# Tuning an antibody Fv against a DUF4160 protein

The target is a DUF4160 domain-containing protein from Pseudomonadota: MVIVYREYGLSVAIFLNDHEPPHVHVFGDRHAKIGLAGADGRPYLISHYKMKRNDVRRAIAIVNEHQIFLLAKWRDFHG

The starting Fv, numbered sequentially along each chain: VH: EVQLQQSGPELVKPGASVKISCKASGYTFTDYVMNWVKQSHGKNLEWIGLIFPRSGETRYNQKFKGKATLTVDKSSRTAYMELLSLTSEDSAVYYCARRDPEKFALDVWGAGTTVTVSS VL: DIQMTQTTSSLSASLGDRVTISCRASQDILESLHWYQQKPDGTVNLLIFYADELNSGVPSRFSGSGSGTDYSLTISNLEQEDIATYFCQQSLLIPRTFGGGTKLEIK

This is the structural model for those sequences.
């Protein structure tokens, strides 16, 4: 995995052996999987394991702020 | 004490450009995302965009692409917004406001900069 | 874009009153909603973040509630200094969007 962004206890990572659709993993005390562009073109929560609600909201919002960068990085790693 | 000090009022002619400054003090400039907000006299607040001071990366409201350009100078802890090709519809008060990384809210706002575009 | 609607554009109340200001989002925003107070001189203060969390230094007579698409700000025991316009704002998705504001006057 490659950590591509960090903010206030959350780390955003791209796994090199992942599949479509484009997504990232956000790690804090727990973790979440966030899709980079859903049917409406916006990030969406795929799943999380016991992540605090404020961290889930922050994870989605952080991924949204960096969506263009993260999509470009995901494409760089997965061609 | 955390402060965002904005440059003074601007009176400009249509077609010109203006550059508004927002100097930060009392906190680590690169730890907070800087946002810009437009308020047309008595109207709703409109989010213009944001800039990450550490990288210089920006995100814009599509409505303001081509109108606004956001930059930072890390050494002076100052954010800038340049408005291009001004029209009377650009007459407004413009705020800078920082986004807190924990609250994800605009927790500190500048006092606003009034831009008046007169023919 | 997520539209934020404050249907009440202005209201008048008496000192000591309890007032409630409503805000509706056009889609679920997962309580990623913040309330701001804009004083008559233009000063903007964060009151409430994440729908119901009181910002440091804000009097406890301010409170927020709501979930999904429907949110409210409540001011109990209204004071003269509460003369302001109150805005909601969503921070889940770009572009960030604000409600139209509710201007509070004290009679």
């Amino acid at each position: 995995m490659v950590i591509v962004y960090r903010e206030y206890g959350l780390s955003v990572a791209i796994f090199l052996n992942d599949h479509e659709p484009p997504h990232v993993h956000v790690f804090g005390d727990r973790h979440a999987k966030i899709g980079l562009a859903g049917a409406d073109g916006r990030p969406y929560l795929i799943s999380h394991y016991k992540m605090k609600r404020n961290d889930v909201r922050r994870a989605i919002a952080i991924v949204n702020e960096h969506q263009i960068f993260l999509l470009a990085k995901w494409r760089d790693f997965h061609g | 004490e955390v402060q965002l000090q904005q440059s003074g009022p601007e009176l400009v002619k249509p077609g010109a450009s203006v550059k508004i400054s927002c100097k930060a003090s009392g906190y680590t400039f690169t730890d907070y995302v800087m946002n810009w907000v437009k308020q047309s006299h008595g109207k709703n607040l409109e989010w213009i965009g944001l800039i990450f001071p550490r990288s210089g990366e920006t995100r814009y409201n599509q409505k303001f692409k081509g109108k606004a350009t956001l930059t930072v100078d890390k050494s002076s802890r100052t954010a800038y917004m340049e408005l291009l090709s001004l029209t009377s519809e650009d007459s407004a008060v413009y705020y800078c406001a920082r986004r807190d990384p924990e609250k994800f809210a605009l927790d500190v706002w500048g006092a606003g900069t009034t831009v008046t575009v007169s023919s | 874009d997520i539209q934020m609607t404050q249907t009440t554009s202005s209201l008048s109340a008496s000192l000591g009153d309890r007032v409630t200001i409503s805000c509706r989002a056009s889609q679920d925003i997962l309580e990623s909603l913040h309330w701001y107070q804009q004083k008559p001189d233009g000063t903007v203060n964060l009151l409430i973040f994440y729908a119901d969390e009181l910002n440091s230094g804000v009097p406890s007579r301010f409170s927020g509630s709501g979930s999904g698409t429907d949110y409210s700000l409540t001011i109990s025991n209204l004071e003269q200094e509460d003369i302001a316009t109150y805005f909601c704002q969503q921070s889940l998705l770009i572009p960030r969007t604000f409600g139209g504001g509710t201007k509070l006057e004290i009679k």

Every structure and binding outcome here is predicted from a model of the interface, not measured.

1. If VL L92P were made, would binding suffer? No, it is predicted to hold steady, and the parent stays. In CDR-L3, leucine rests against the target's I60, while proline only grazes I60, A61 and N64. VH R59 and VL I94 also lose some contact around the target's N64, so the interface seems to tolerate a little loosening here.

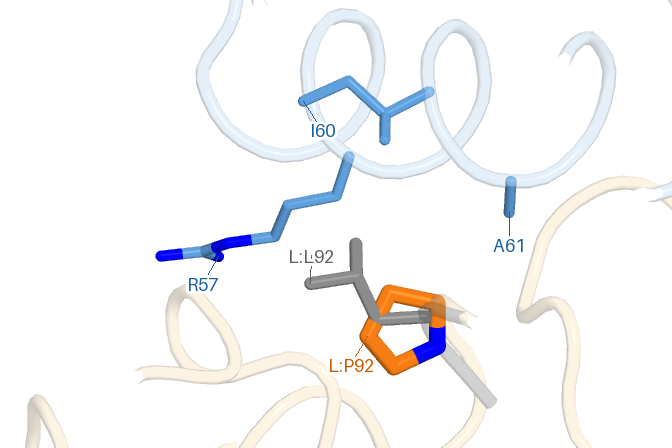
VL L92P beside the target's R57, I60 and A61, with the old side chain gray, the new one orange and the target blue. Dashes in these pictures mark polar contacts in a single prediction; the text follows the consensus of the predictions, so the two can differ.

2. Are VL Y50K and VL I94Y worth making together? Probably not: predicted binding falls sharply. In the parent, Y50 in CDR-L2 lies against the target's N54 and R57, and I94 in CDR-L3 against N64 and E65. The variant has no reliable modelled placement. Lysine near an arginine could be unfavorable, as could tyrosine's bulk, but the effects can't be separated.

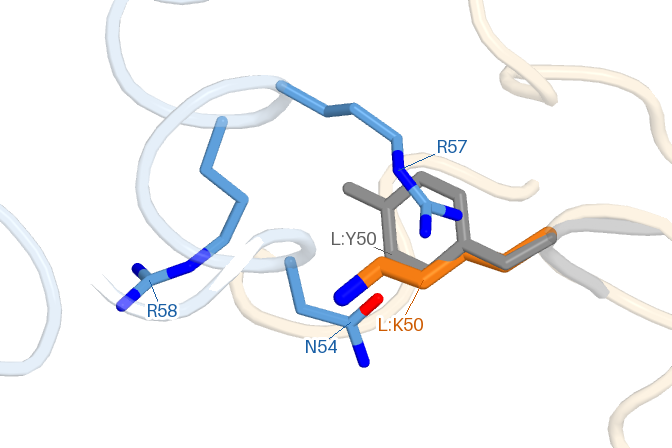
VL Y50K, overlaid on the parent's pose, with the target's N54, R57 and R58.

3. Does pairing VH F104M with VL I94S damage binding? It does, severely, in the prediction. The parent's F104, in CDR-H3, covers the target's helical A61, I62 and E65. Methionine swaps that ring for a flexible chain, while serine strips away most of VL I94's nonpolar surface. Lost packing is a plausible cause, though the variant's pose is too uncertain to tell.

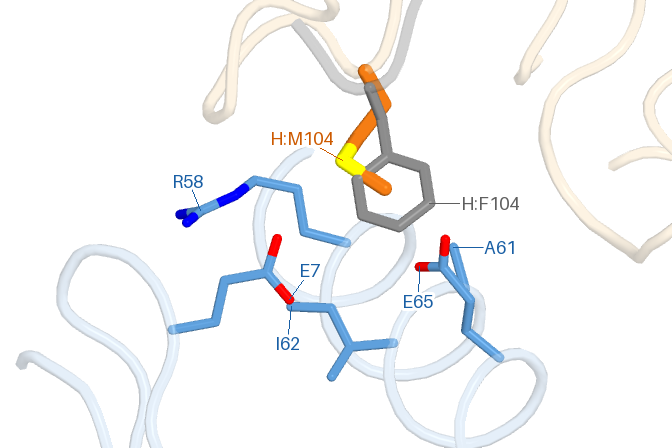
VH F104M with the target's E7, R58, A61, I62 and E65.

4. Where does VL E53H land relative to the parent? Below it in predicted binding. This CDR-L2 glutamate hydrogen bonds to the target's N54, whereas histidine merely brushes N54 and R57. The loss probably reflects the missing bond, and perhaps the missing negative charge beside an arginine-rich helix.

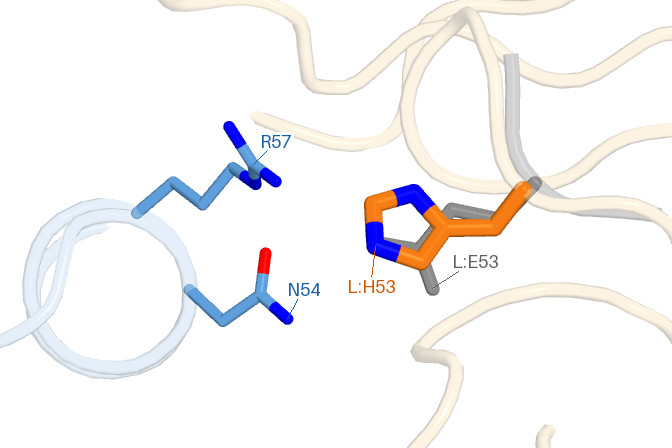
VL E53H with the target's N54 and R57.

5. Would binding suffer with VH V33A? No, it is predicted to improve, and this variant becomes the parent. Valine in CDR-H1 only skims the target's E65, and alanine makes no consistent contact. Meanwhile VH E57 gains a hydrogen bond to the target's H66. The benefit looks indirect: a smaller side chain may let its neighbors settle more comfortably.

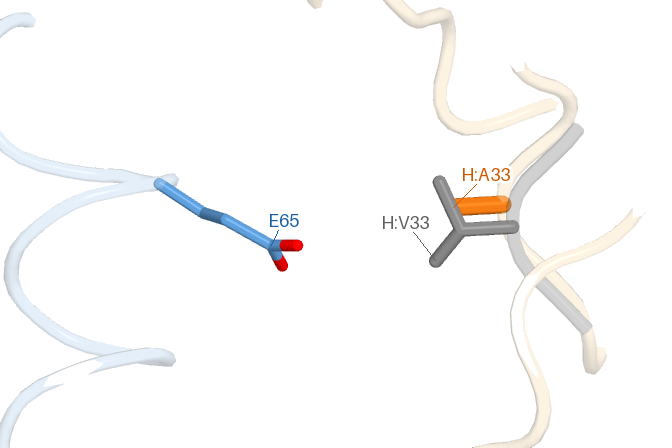
VH V33A with the target's E65.

6. What about VH F104L with VL S32F: worth it? Probably not, as a steep drop in binding is predicted. Leucine removes the aromatic ring from the target's A61, I62 and E65. Phenylalanine adds bulk in CDR-L1, where serine just reaches the target's R57. Either a gap or crowding could be responsible, and the model offers no dependable pose to decide between them.

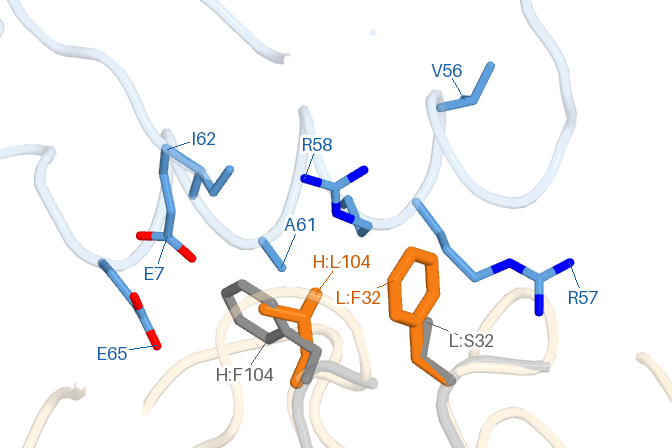
VH F104L and VL S32F, overlaid on the parent's pose, with the target's E7, V56, R57, R58, A61, I62 and E65.

7. Does VL L30T harm binding? It does, and the predicted loss is large. L30 in CDR-L1 hydrogen bonds through its backbone to the target's R57, which threonine hardly reaches. Branching close to the backbone may reshape the loop, showing how a side chain can matter to a backbone bond. New contacts appear elsewhere, but VH L50 and F52 lose the target's E65, and VH E57 loses H66.

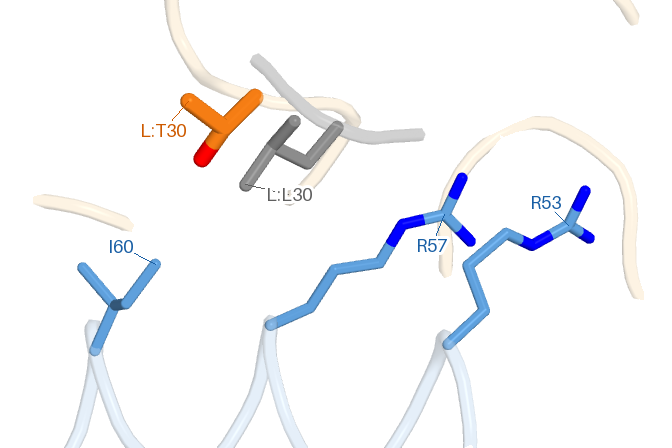
VL L30T with the target's R53, R57 and I60.

8. Where does a variant with VH R99H and VL L92W land? Far below the parent in predicted binding. R99 in CDR-H3 forms salt bridges with the target's E7 and E65, which a shorter, mostly neutral histidine is unlikely to keep. Tryptophan may also crowd the target's R57 and I60, where VL L92 sits. With no trustworthy pose, both explanations remain guesses.

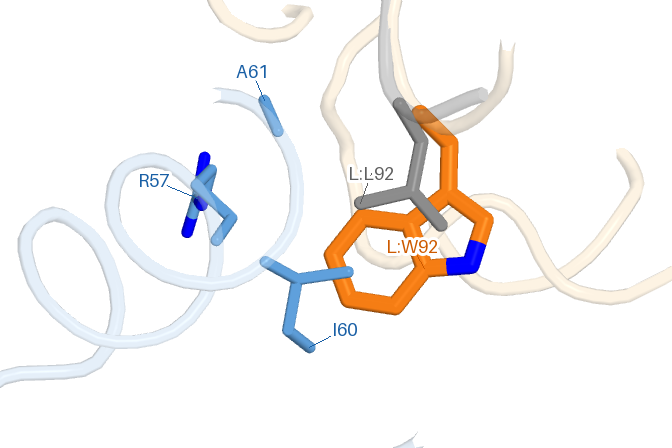
VL L92W, overlaid on the parent's pose, with the target's R57, I60 and A61.

9. If VH R99M and VL Y50D were made, would binding suffer? Yes, heavily, the model predicts, and it cannot place the variant with confidence. Methionine is long but has no charge for the target's E7 and E65. Aspartate might suit the target's R57 electrostatically, but gives up tyrosine's broad face. As in step 8, removing VH R99's charge is a suspect that is never tested alone.

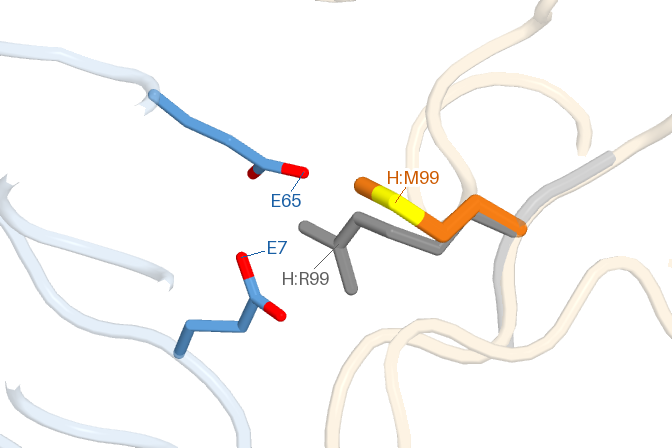
VH R99M, overlaid on the parent's pose, with the target's E7 and E65.

10. Is VL N55Q plus VL L93F worth it? Probably, yes: a gain in binding is predicted, and both substitutions carry forward. Position 55 in CDR-L2 has no lasting target contact either way. In CDR-L3, the parent's L93 packs against the target's N64, and phenylalanine extends that to the loop residues R42 and P43. The broader ring is the likelier contributor, though it isn't isolated. New contacts from VH R59, VH F104 and VL Q27 also appear in step 7, so they alone can't explain the gain.

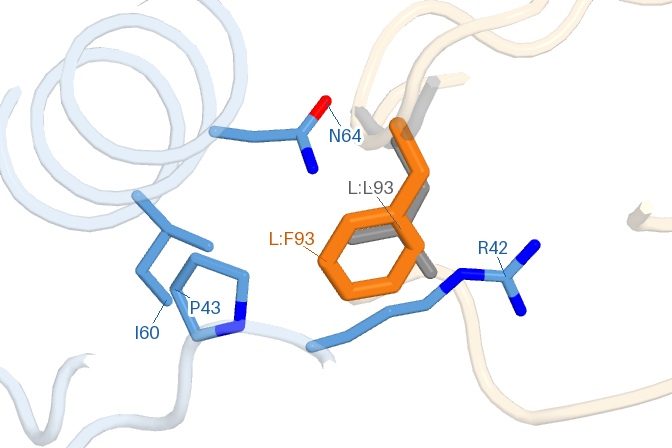
VL L93F with the target's R42, P43, I60 and N64.

11. Do VH E102N and VL Y50K together damage binding? They do; predicted binding is much weaker. Asparagine in CDR-H3 keeps glutamate's contact with the target's Y8 and adds a hydrogen bond to N54. Lysine also bonds to N54, but loses tyrosine's packing against R57, and VL E53 loses its own bond to N54. The pair makes the binder more positive beside a basic helix, which may outweigh the new bonds.

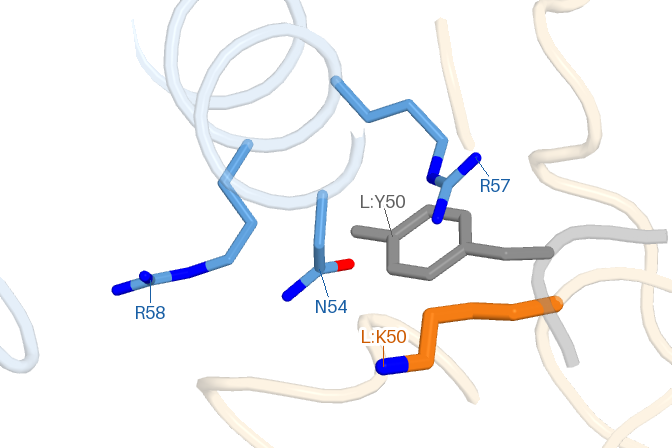
VL Y50K with the target's N54, R57 and R58.

12. How does VH F104Y compare with the parent? Its predicted binding lands far lower. Tyrosine gains a hydrogen bond to the target's E7 but gives up packing against R58 and I62. VL E31 also loses its salt bridge to the target's R57, and VL Y50 its contact with N54. The hydroxyl seems to unseat the ring. Together with steps 3 and 6, this suggests the site favors phenylalanine's particular shape.

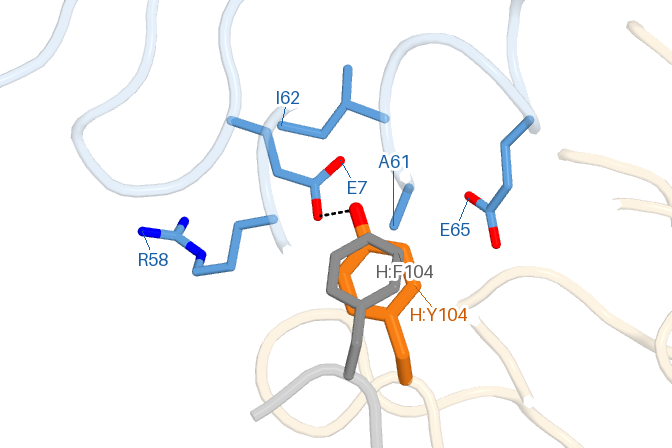
VH F104Y with the target's E7, R58, A61, I62 and E65.

13. Would binding suffer with VH E102D and VL E31S? No, it is expected to stay level, so the parent is kept. Aspartate retains the target's Y8 and gains a salt bridge to R58, though it sits near the like-charged D55. Serine in CDR-L1 gives up glutamate's salt bridges to the target's R53 and R57. These effects may cancel, or each may be small.

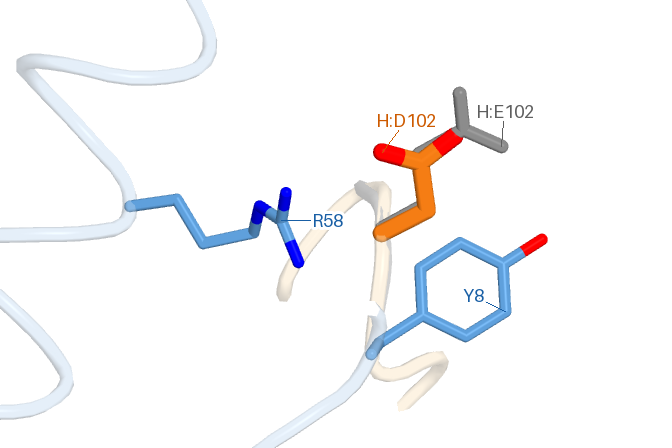
VH E102D with the target's Y8 and R58.

14. Is VL F93Y worth making? Not for binding: no real change is predicted, and phenylalanine stays. Tyrosine still lies against the target's R42 and N64, picks up I60, and trades packing on P43 for a hydrogen bond to its backbone. Unlike the site around VH F104, this one appears to have room for a hydroxyl.

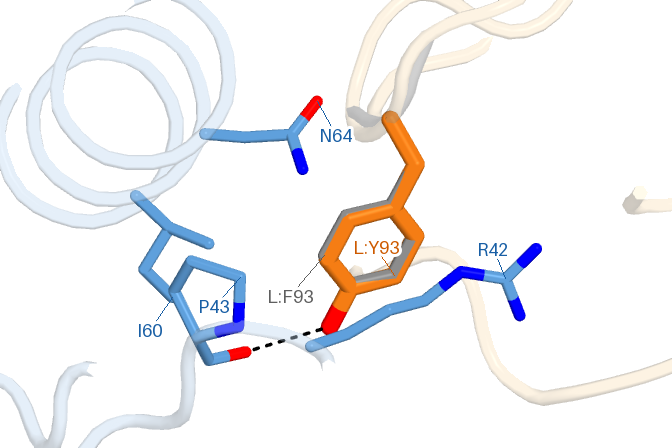
VL F93Y with the target's R42, P43, I60 and N64.

15. Does VL S32T with VL E53M hurt binding? It does; the model predicts a decline. Threonine, like serine, scarcely meets the target's R57. Methionine loses glutamate's hydrogen bond to the target's N54. That echoes step 4 and makes the lost glutamate the likelier cause, although threonine may contribute.

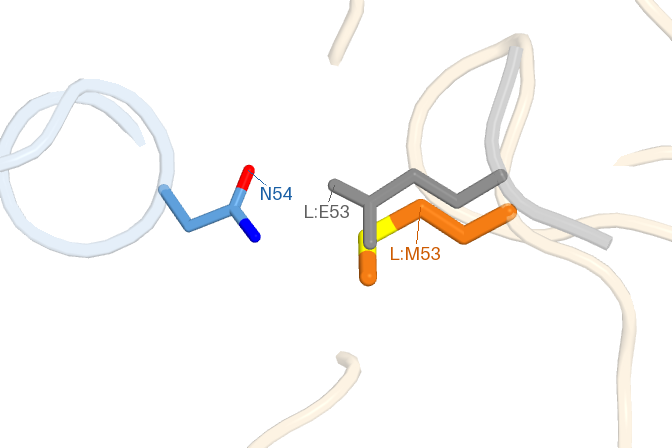
VL E53M with the target's N54.

16. Where does VH R59K land relative to the parent? On par in predicted binding, so arginine is kept. In CDR-H2, lysine preserves the hydrogen bond to the backbone of the target's E65 and packs against that residue, but loses the bond to H66. A long, positive hydrogen-bond donor seems to be enough here.

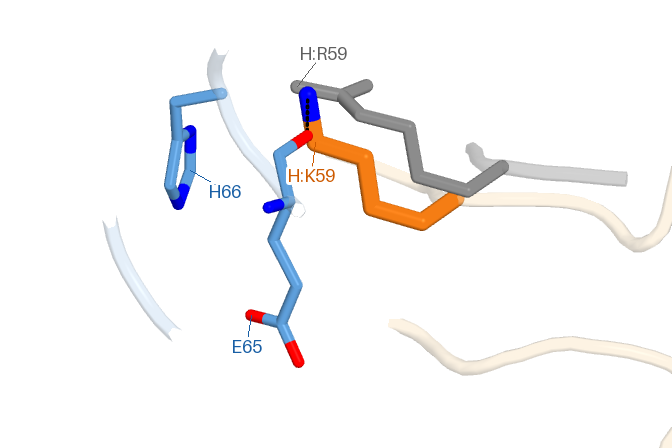
VH R59K with the target's E65 and H66.

The best design carries VH V33A, VL N55Q and VL L93F. Its modelled interface is confident, and it is predicted to bind far better than the starting Fv: VH: EVQLQQSGPELVKPGASVKISCKASGYTFTDYAMNWVKQSHGKNLEWIGLIFPRSGETRYNQKFKGKATLTVDKSSRTAYMELLSLTSEDSAVYYCARRDPEKFALDVWGAGTTVTVSS VL: DIQMTQTTSSLSASLGDRVTISCRASQDILESLHWYQQKPDGTVNLLIFYADELQSGVPSRFSGSGSGTDYSLTISNLEQEDIATYFCQQSLFIPRTFGGGTKLEIK

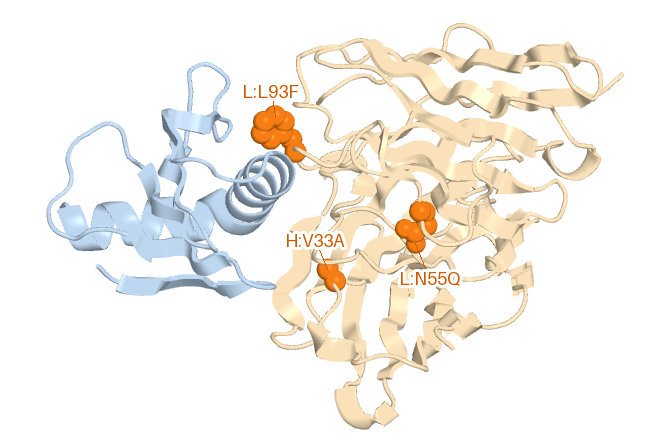
The final complex, with the target pale blue, the binder pale orange and side chains that differ from the start as orange spheres.

So what does this target want? The predictions favor phenylalanine at VH 104, against the target's R58, A61, I62 and E65, with positive charge nearby: VH R99 pairs with E7 and E65, and VL R96 with E65. They also favor a small residue at VH 33 and accept arginine or lysine at VH 59.

Along the target's basic stretch from R53 to R58, the predictions favor glutamate at VL 53, leucine at VL 30 and, less certainly, tyrosine at VL 50. Near the target's R42, P43 and N64, either phenylalanine or tyrosine suits VL 93. Isoleucine is the safer choice at VL 94, though it was only replaced in pairs.

The predictions argue against a hydroxyl on VH F104, threonine at VL 30 and losing the glutamate at VL 53. More tentatively, they discourage neutralizing VH R99 or adding positive charge beside the target's arginines. A new hydrogen bond is a poor trade when it displaces good packing.